Q: The target is a lipoate--protein ligase from Candidatus Thermoplasmatota: MKSESRYKIPGGKLLRVFLEYSEDTKTIQDIRITGDFFVYPEESIEELESILLYTPIREEDLKEKISHFIETNDVTLIGLTPKDLVKGIMMCVSYE

The starting nanobody, numbered sequentially along its chain, is: EVQLVESGGGLVQAGGSLRLSCVASGITSLSDSMAWYRQPPGNERDWVATIQDDSTFYADSVKGRFTVSRDNAKNTLYLQMNSLEPEDTATYYCWDFDREIWGQGTLVTVSS

In silico complex, binder last:
């Protein structure tokens, strides 16, 4: 399955998430995170996208991985929070 | 220039329904991606629903009760709100993703 979400973070920046996921396993097969937020080091977004592969699309699992990555790699993130990233990903599977 | 104006808010009893409208002026068509947000009294603005082309997305708290739609001929975005609860009390805003503008908001008050 392929999906895209756009999320305007109130008081913050724009977030766009492109997600390819397995309905069978409920896991991320491909992800791209873009927007007008600031991230440093600049390569951190591609690294984050990479570590999220095959992660279960569950709030707790995503929150844990994203928070750990940011802390371990001393990532500076301005205009959104790890919670906002989780929300953008979960929105991709929030169909009705 | 380009403006978004919400309307349809008001006082309603729990269990009731309201239909909100967001009218865009100064443009020939709505953006492909539009959203509804709400700001409860004393709280931050929070996402409610998004429409992207033919796809609709909803916050868990409103799934099954709210429906977002649009009429491109009228440059109008709608939010149908059913089975309203006191927790739905908020000022509701529309957001245009491509133009990056907010509407002025319309107040919805749900009394028990």
């Amino acid at each position: 399955m392929k999906s895209e979400s756009r999320y305007k973070i109130p008081g913050g920046k724009l977030l766009r998430v492109f997600l390819e996921y397995s309905e069978d396993t409920k896991t991320i097969q491909d992800i791209r995170i873009t927007g007008d937020f600031f991230v440093y080091p600049e390569e951190s977004i591609e690294e984050l996208e990479s570590i999220l592969l095959y992660t279960p699309i569950r709030e707790e699992d995503l929150k844990e991985k994203i928070s750990h990555f940011i802390e371990t790699n001393d990532v500076t993130l301005i205009g959104l929070t790890p919670k906002d990233l989780v929300k953008g990903i979960m929105m991709c599977v929030s169909y009705e | 220039e380009v403006q978004l104006v919400e309307s349809g808010g008001g006082l309603v009893q729990a269990g009731g329904s309201l239909r909100l409208s967001c009218v865009a002026s100064g443009i020939t068509s709505l953006s492909d991606s539009m959203a509804w947000y709400r700001q409860p009294p004393g709280n931050e603005r929070d996402w409610v629903a998004t429409i992207q082309d033919d796809s609709t997305f909803y916050a868990d708290s409103v799934k099954g009760r709210f429906t977002v739609s649009r009429d491109n001929a009228k440059n109008t975005l709608y939010l149908q709100m059913n089975s309203l609860e006191p927790e739905d009390t908020a000022t509701y805003y529309c957001w245009d993703f491509d133009r990056e503008i907010w509407g002025q908001g319309t107040l919805v008050t749900v009394s028990s």

A: Every structure and effect on binding here is predicted by computer, not measured.

Q: The first trial is T56S in CDR2, where the binder's Thr56 only grazes the target's Ser94, Tyr95 and Glu96. Is it an upgrade?

A: No, more of a predicted sidegrade, so the starting design remains the current lead. Ser56 makes a backbone-to-backbone hydrogen bond with Glu96, while the binder's Trp95 loses contact with the target's Leu14. Threonine's methyl group seems to matter little.

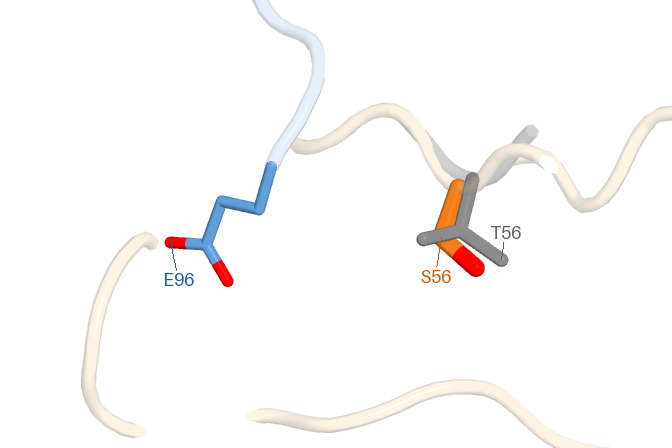
T56S beside Glu96, with the old side chain gray, the new one orange and target residues blue. These views use one predicted model apiece and draw its polar contacts as dashes; the discussion ignores those that don't recur across predictions.

Q: Gln52 in CDR2 hydrogen-bonds to the target's backbone at Glu4 and Arg6, and Asp98 in CDR3 forms a salt bridge with that arginine. What happens to binding in the Q52K/D98E variant?

A: It is predicted to fall sharply, and no reliable complex emerges. Lysine brings positive charge near Arg6, and glutamate's extra length could misalign the salt bridge. Either might be responsible.

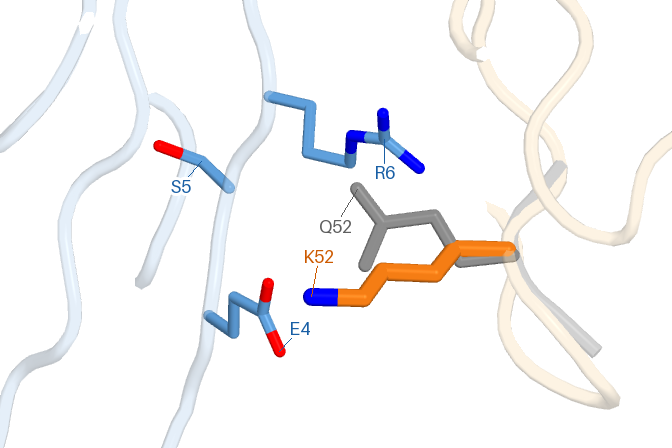
Q52K overlaid on the lead's pose, with the target's Glu4, Ser5 and Arg6.

Q: Glu100 in CDR3 rests against the target's Leu14, near the like-charged Asp36. In which direction does E100S push binding?

A: Steeply downward in the prediction, with no trustworthy pose. Removing a repulsion should help, so charge doesn't explain this. Serine may be too short to cover Leu14.

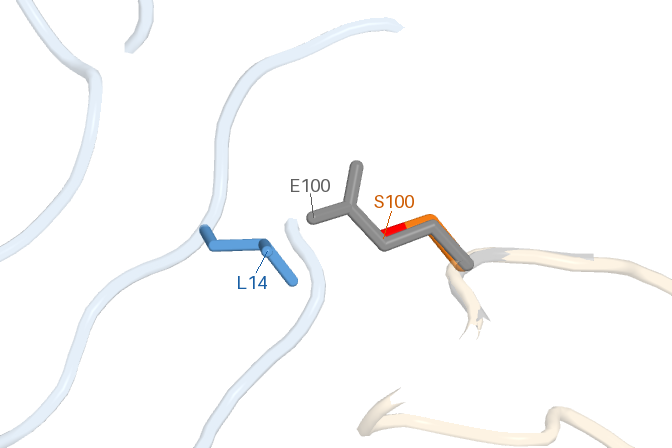
E100S overlaid on the lead's pose, with the target's Leu14.

Q: Ser33 in CDR1 lies against the target's Arg6 and hydrogen-bonds to it. If the S33G variant were made, would it lose grip?

A: No, its predicted grip tightens, and it becomes the current lead. Gly33 hardly reaches Arg6, but the binder's Gln52 now hydrogen-bonds to that arginine's side chain instead of its backbone, and the binder's Phe57 gains packing on the target's Met91. The benefit may come from these neighbors resettling.

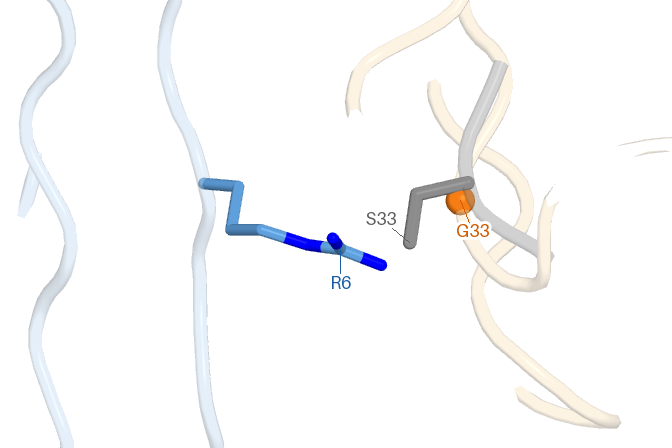
S33G beside the target's Arg6.

Q: Thr50 in CDR2 just brushes the target's Arg6. Rate T50D as positive, negative or null for affinity.

A: Strongly negative, by prediction, with no convincing placement of the binder. An acid near arginine looks attractive, but a partly buried carboxylate is costly unless it pairs well. That is a guess, since the contacts offer no explanation.

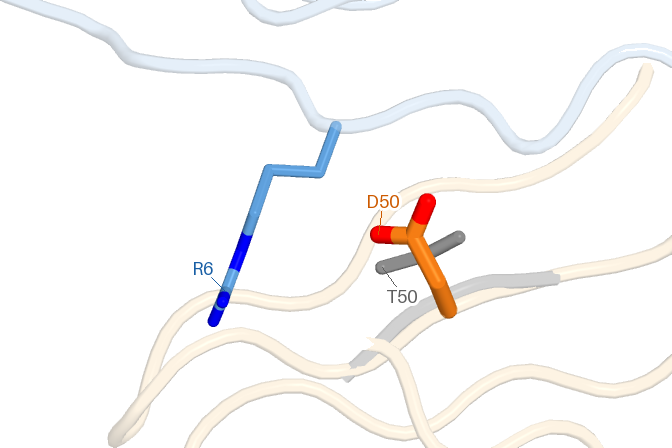
T50D overlaid on the lead's pose, with the target's Arg6.

Q: Gln52 now hydrogen-bonds to the target's Arg6 and Glu4 backbone, while Phe97 in CDR3 packs against the target's Arg6, Tyr7, Lys8 and Leu14. Is Q52K/F97W an upgrade?

A: No, a large predicted downgrade, without a dependable pose. Tryptophan may be too bulky for that spot, but lysine also alters the hydrogen bonding, so the cause is unresolved.

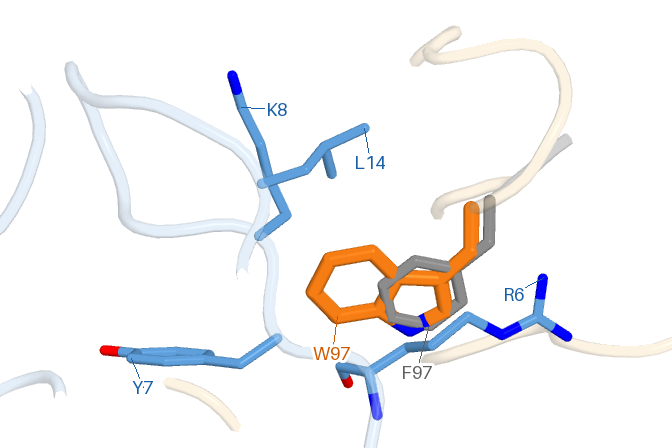
F97W overlaid on the lead's pose, with the target's Arg6, Tyr7, Lys8 and Leu14.

Q: The binder's Trp95, in CDR3, lies on the target's Lys8 and Leu14. What happens to binding with W95E?

A: It is expected to drop steeply, and the binder finds no clear position. Glutamate could in principle pair with Lys8, but the site probably needs a broad ring over leucine and lysine's hydrocarbon stem.

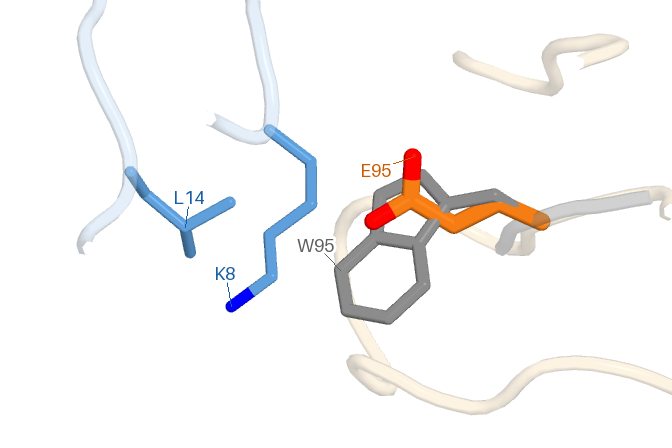
W95E overlaid on the lead's pose, with the target's Lys8 and Leu14.

Q: The binder's Phe97 covers the target's Arg6, Tyr7, Lys8 and Leu14, and Asp98 pairs with Arg6. In which direction does F97W/D98E push binding?

A: Far downward in the model, with no credible complex. Both changes keep the chemistry but add size, suggesting a tight fit here, though neither is tested alone.

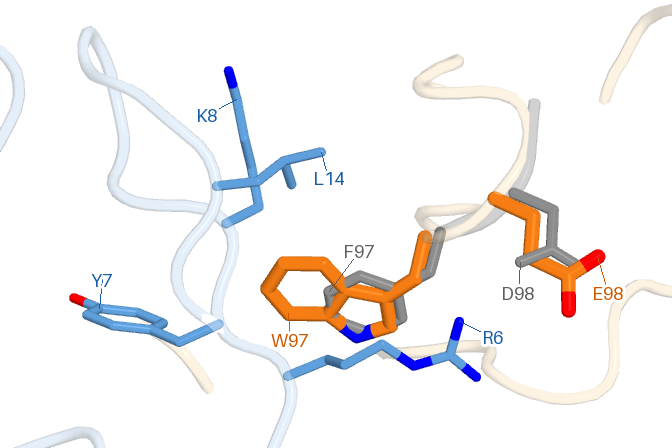
F97W/D98E overlaid on the lead's pose, with the target's Arg6, Tyr7, Lys8 and Leu14.

Q: Asp32 in CDR1 skims the target's Arg6, to which the binder's Asp98 is salt-bridged. Would a D32Q/D98I variant lose grip?

A: Yes, its predicted grip loosens greatly, and the pose becomes uncertain. Two negative charges disappear from around Arg6. The salt bridge is the likelier loss to matter, but the pair cannot settle that.

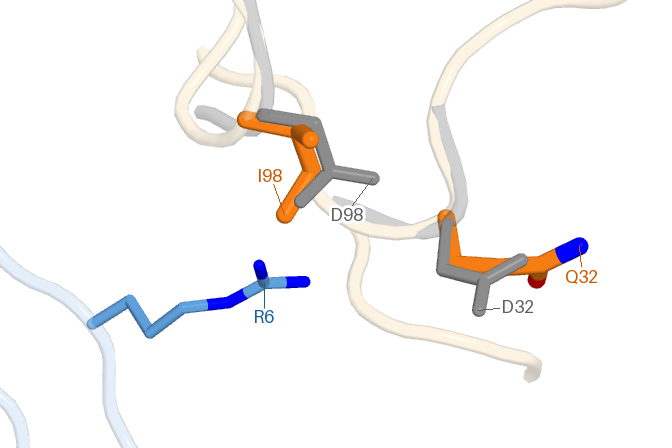
D32Q/D98I overlaid on the lead's pose, with the target's Arg6.

Q: The binder's Gly33 scarcely meets the target's Arg6, and Phe57 in CDR2 packs on the target's Met91, Ser94 and Tyr95. How does G33F/F57L rate for affinity?

A: Strongly positive in the prediction. It becomes the current lead, keeping both changes. Phe33 lies across the target's Glu4, Ser5 and Arg6, while Leu57 keeps the same partners as before. The target's Tyr95 gains a hydrogen bond from the binder's Gln52, plus packing from Gln52 and Ser55.

In exchange, Gln52 gives up its bond to Arg6, and the binder's Asp46 loses a salt bridge with the target's Lys87. The new ring plausibly fills empty space while leucine lets CDR2 settle around Tyr95, but this trial cannot divide the credit.

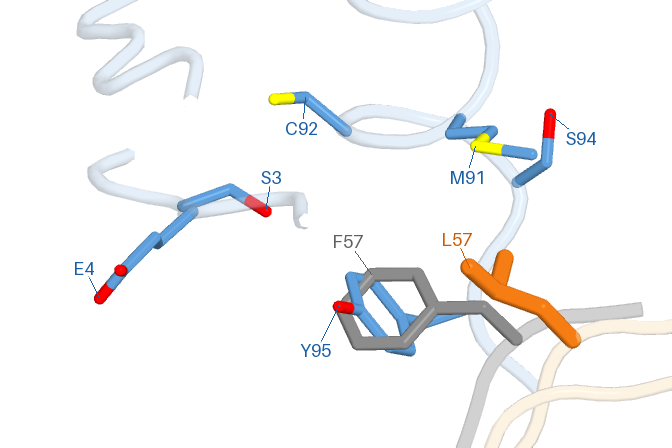
F57L among the target's Ser3, Glu4, Met91, Cys92, Ser94 and Tyr95.

Q: The binder's Asp98 still forms its salt bridge with the target's Arg6. Is D98K an upgrade?

A: No, a severe predicted downgrade, with no well-defined complex. Attraction presumably turns into repulsion. As a single change, it directly implicates position 98.

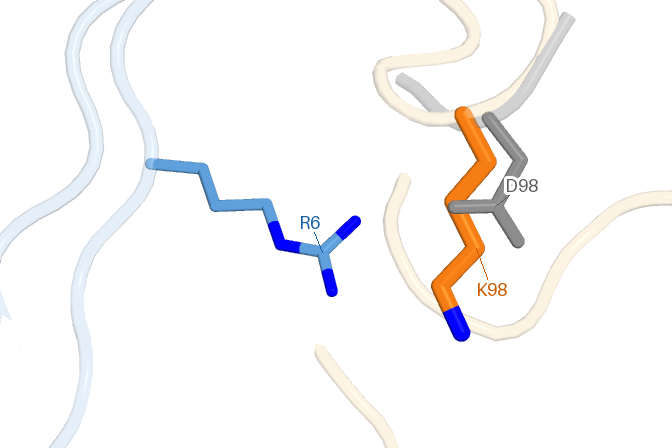
D98K overlaid on the lead's pose, with the target's Arg6.

Q: The binder's Gln52 packs on the target's Tyr95 and hydrogen-bonds to it. What happens to binding with Q52T?

A: The prediction has it plunging, with no reliable pose. Threonine can hydrogen-bond too, but it is short and branched, and probably lacks glutamine's reach.

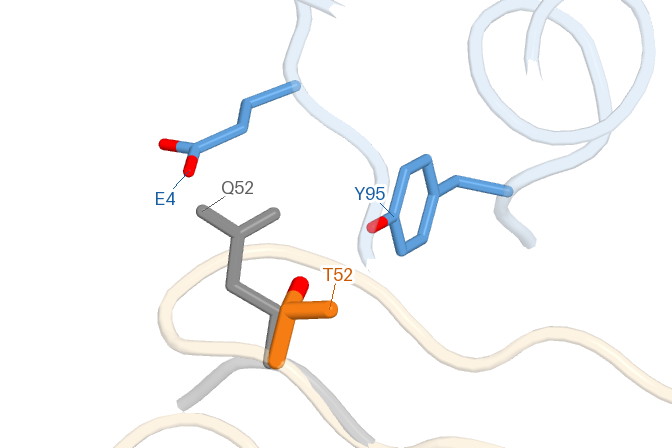
Q52T overlaid on the lead's pose, with the target's Glu4 and Tyr95.

Q: In CDR2, Ser55 touches the target's Tyr95, and Leu57 sits against the target's Met91, Ser94 and Tyr95. Which way does S55I/L57V push binding?

A: A long way downward, as modelled. Both new residues keep the same partners, and the binder's framework Trp47 loses packing on the target's Lys87. That hardly explains so large a drop. Branching next to the backbone, which both introduce, may fit poorly here.

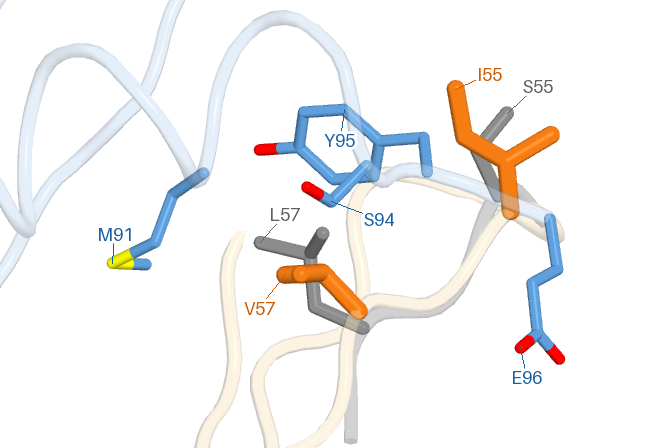
S55I/L57V with the target's Met91, Ser94, Tyr95 and Glu96.

Q: The binder's Phe33 covers the target's Glu4, Ser5 and Arg6, and Leu57 meets the target's Met91, Ser94 and Tyr95. Would an F33M/L57D variant lose grip?

A: Yes, its grip is expected to loosen badly, and no convincing pose remains. Aspartate puts a charge against a largely nonpolar patch, and methionine swaps a flat ring for a flexible chain. Either could hurt.

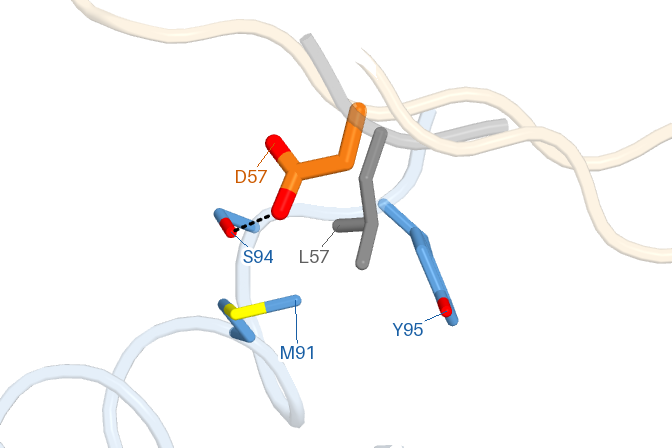
L57D with the target's Met91, Ser94 and Tyr95.

Q: The binder's Phe97 spans the target's Arg6, Tyr7, Lys8 and Leu14. Is F97L positive, negative or null for affinity?

A: Very negative, the model predicts. Leu97 reaches only Arg6. Being hydrophobic is apparently not enough, since it seems to take the ring's breadth to bridge this surface.

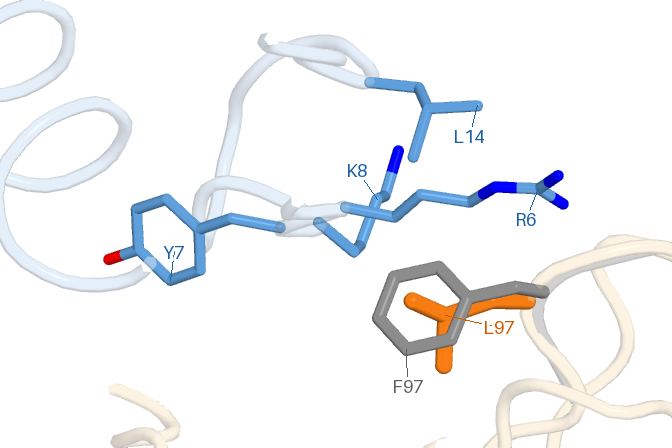
F97L with the target's Arg6, Tyr7, Lys8 and Leu14.

Q: The binder's Phe33 lies along the target's Glu4, Ser5 and Arg6. Is F33A an upgrade?

A: No, a large predicted downgrade. Ala33 only grazes Arg6, and the binder's Gln52 loses both its hydrogen bond and its packing with the target's Tyr95. Since Leu57 is still present, the ring itself appears important, perhaps partly by positioning Gln52. Glycine's earlier gain over serine therefore reflects no general preference for small residues.

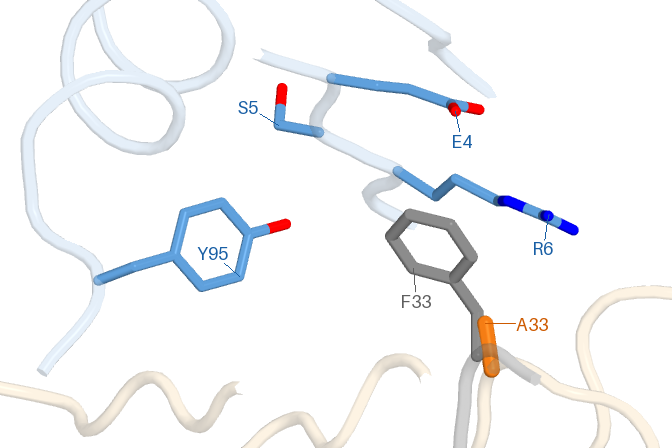
F33A with the target's Glu4, Ser5, Arg6 and Tyr95.

Q: What happens to binding if F33D replaces that same ring on the target's Glu4, Ser5 and Arg6?

A: It is predicted to go down, though less than with alanine. Asp33 packs on Arg6 and forms a salt bridge with it. The binder's Gln52 hydrogen-bonds to the Glu4 and Arg6 backbone again but stops packing on the target's Tyr95. In the framework, Arg45 gains contact with the target's Pro10, while Trp47 loses the target's Tyr7. The charge pair seems to repay only part of the lost packing.

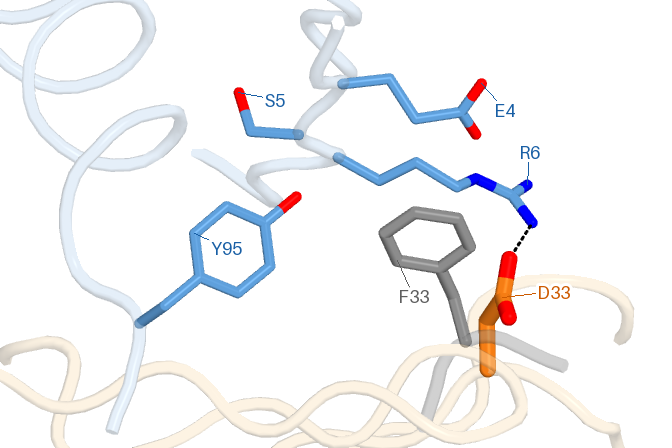
F33D with the target's Glu4, Ser5, Arg6 and Tyr95.

Q: Tyr58 in CDR2 leans on the target's Glu96. In which direction does Y58I push binding?

A: Nowhere much in the prediction, so the current lead stands. Ile58 makes only glancing contact with Glu96, which suggests the tyrosine's packing adds little.

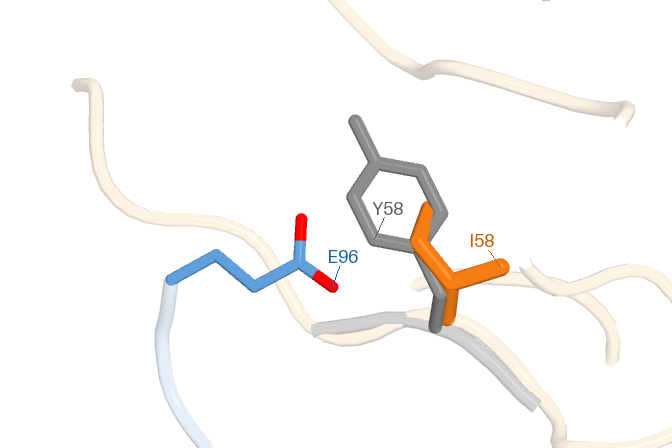
Y58I beside the target's Glu96.

Q: The binder's Phe33 packs on the target's Glu4, Ser5 and Arg6, and Gln52 packs on and hydrogen-bonds to the target's Tyr95. Would an F33A/Q52K variant lose grip?

A: Yes, its predicted grip loosens greatly, with no dependable pose. F33A alone already costs a great deal, and lysine offers no rescue, though its own effect remains unknown.

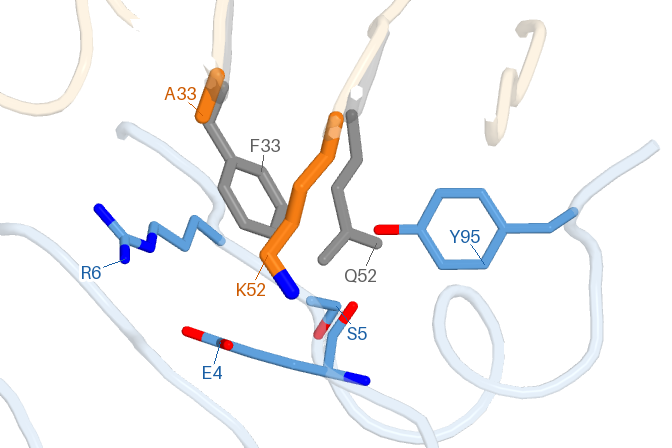
F33A/Q52K overlaid on the lead's pose, with the target's Glu4, Ser5, Arg6 and Tyr95.

Q: Which design is best overall?

A: The one from G33F/F57L, which differs from the start by S33F/F57L. It is predicted to bind far better than the start, and its modelled interface is confident. Its sequence is: EVQLVESGGGLVQAGGSLRLSCVASGITSLSDFMAWYRQPPGNERDWVATIQDDSTLYADSVKGRFTVSRDNAKNTLYLQMNSLEPEDTATYYCWDFDREIWGQGTLVTVSS

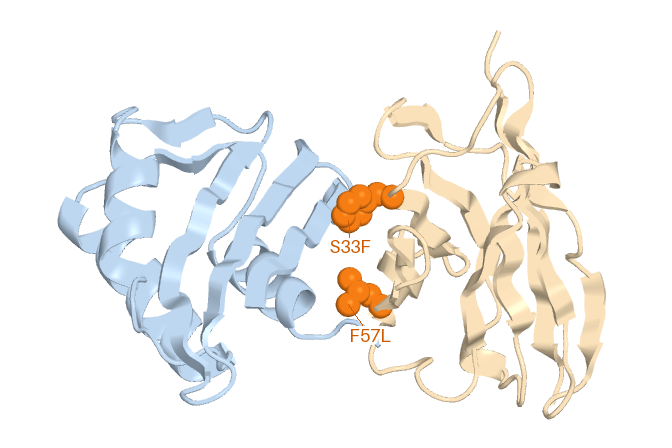
The whole final complex, with the target pale blue, the binder pale orange and side chains that differ from the start as orange spheres.

Q: What does this target want from a binder?

A: The predictions favor aromatic cover along the target's strand from Glu4 to Lys8 and over Leu14, supplied by the binder's Phe33, Trp95 and Phe97. They also favor Asp98 paired with the target's Arg6, and keeping Glu100 on Leu14 despite the nearby like charge.

Around the target's Met91, Ser94 and Tyr95, they favor a long, neutral hydrogen-bonding residue, the binder's Gln52, together with small Ser55 and hydrophobic Leu57, although those last two are never changed alone. The binder's framework Tyr37, Trp47 and Trp102 add untested contacts, while positions 56 and 58 tolerate the changes tried.

The predictions argue against shrinking those three rings or trading them for acids, shortening Gln52 or Glu100, and placing aspartate at binder position 50 or lysine at 98. A possible new salt bridge appears to be a poor trade for a well-fitted ring.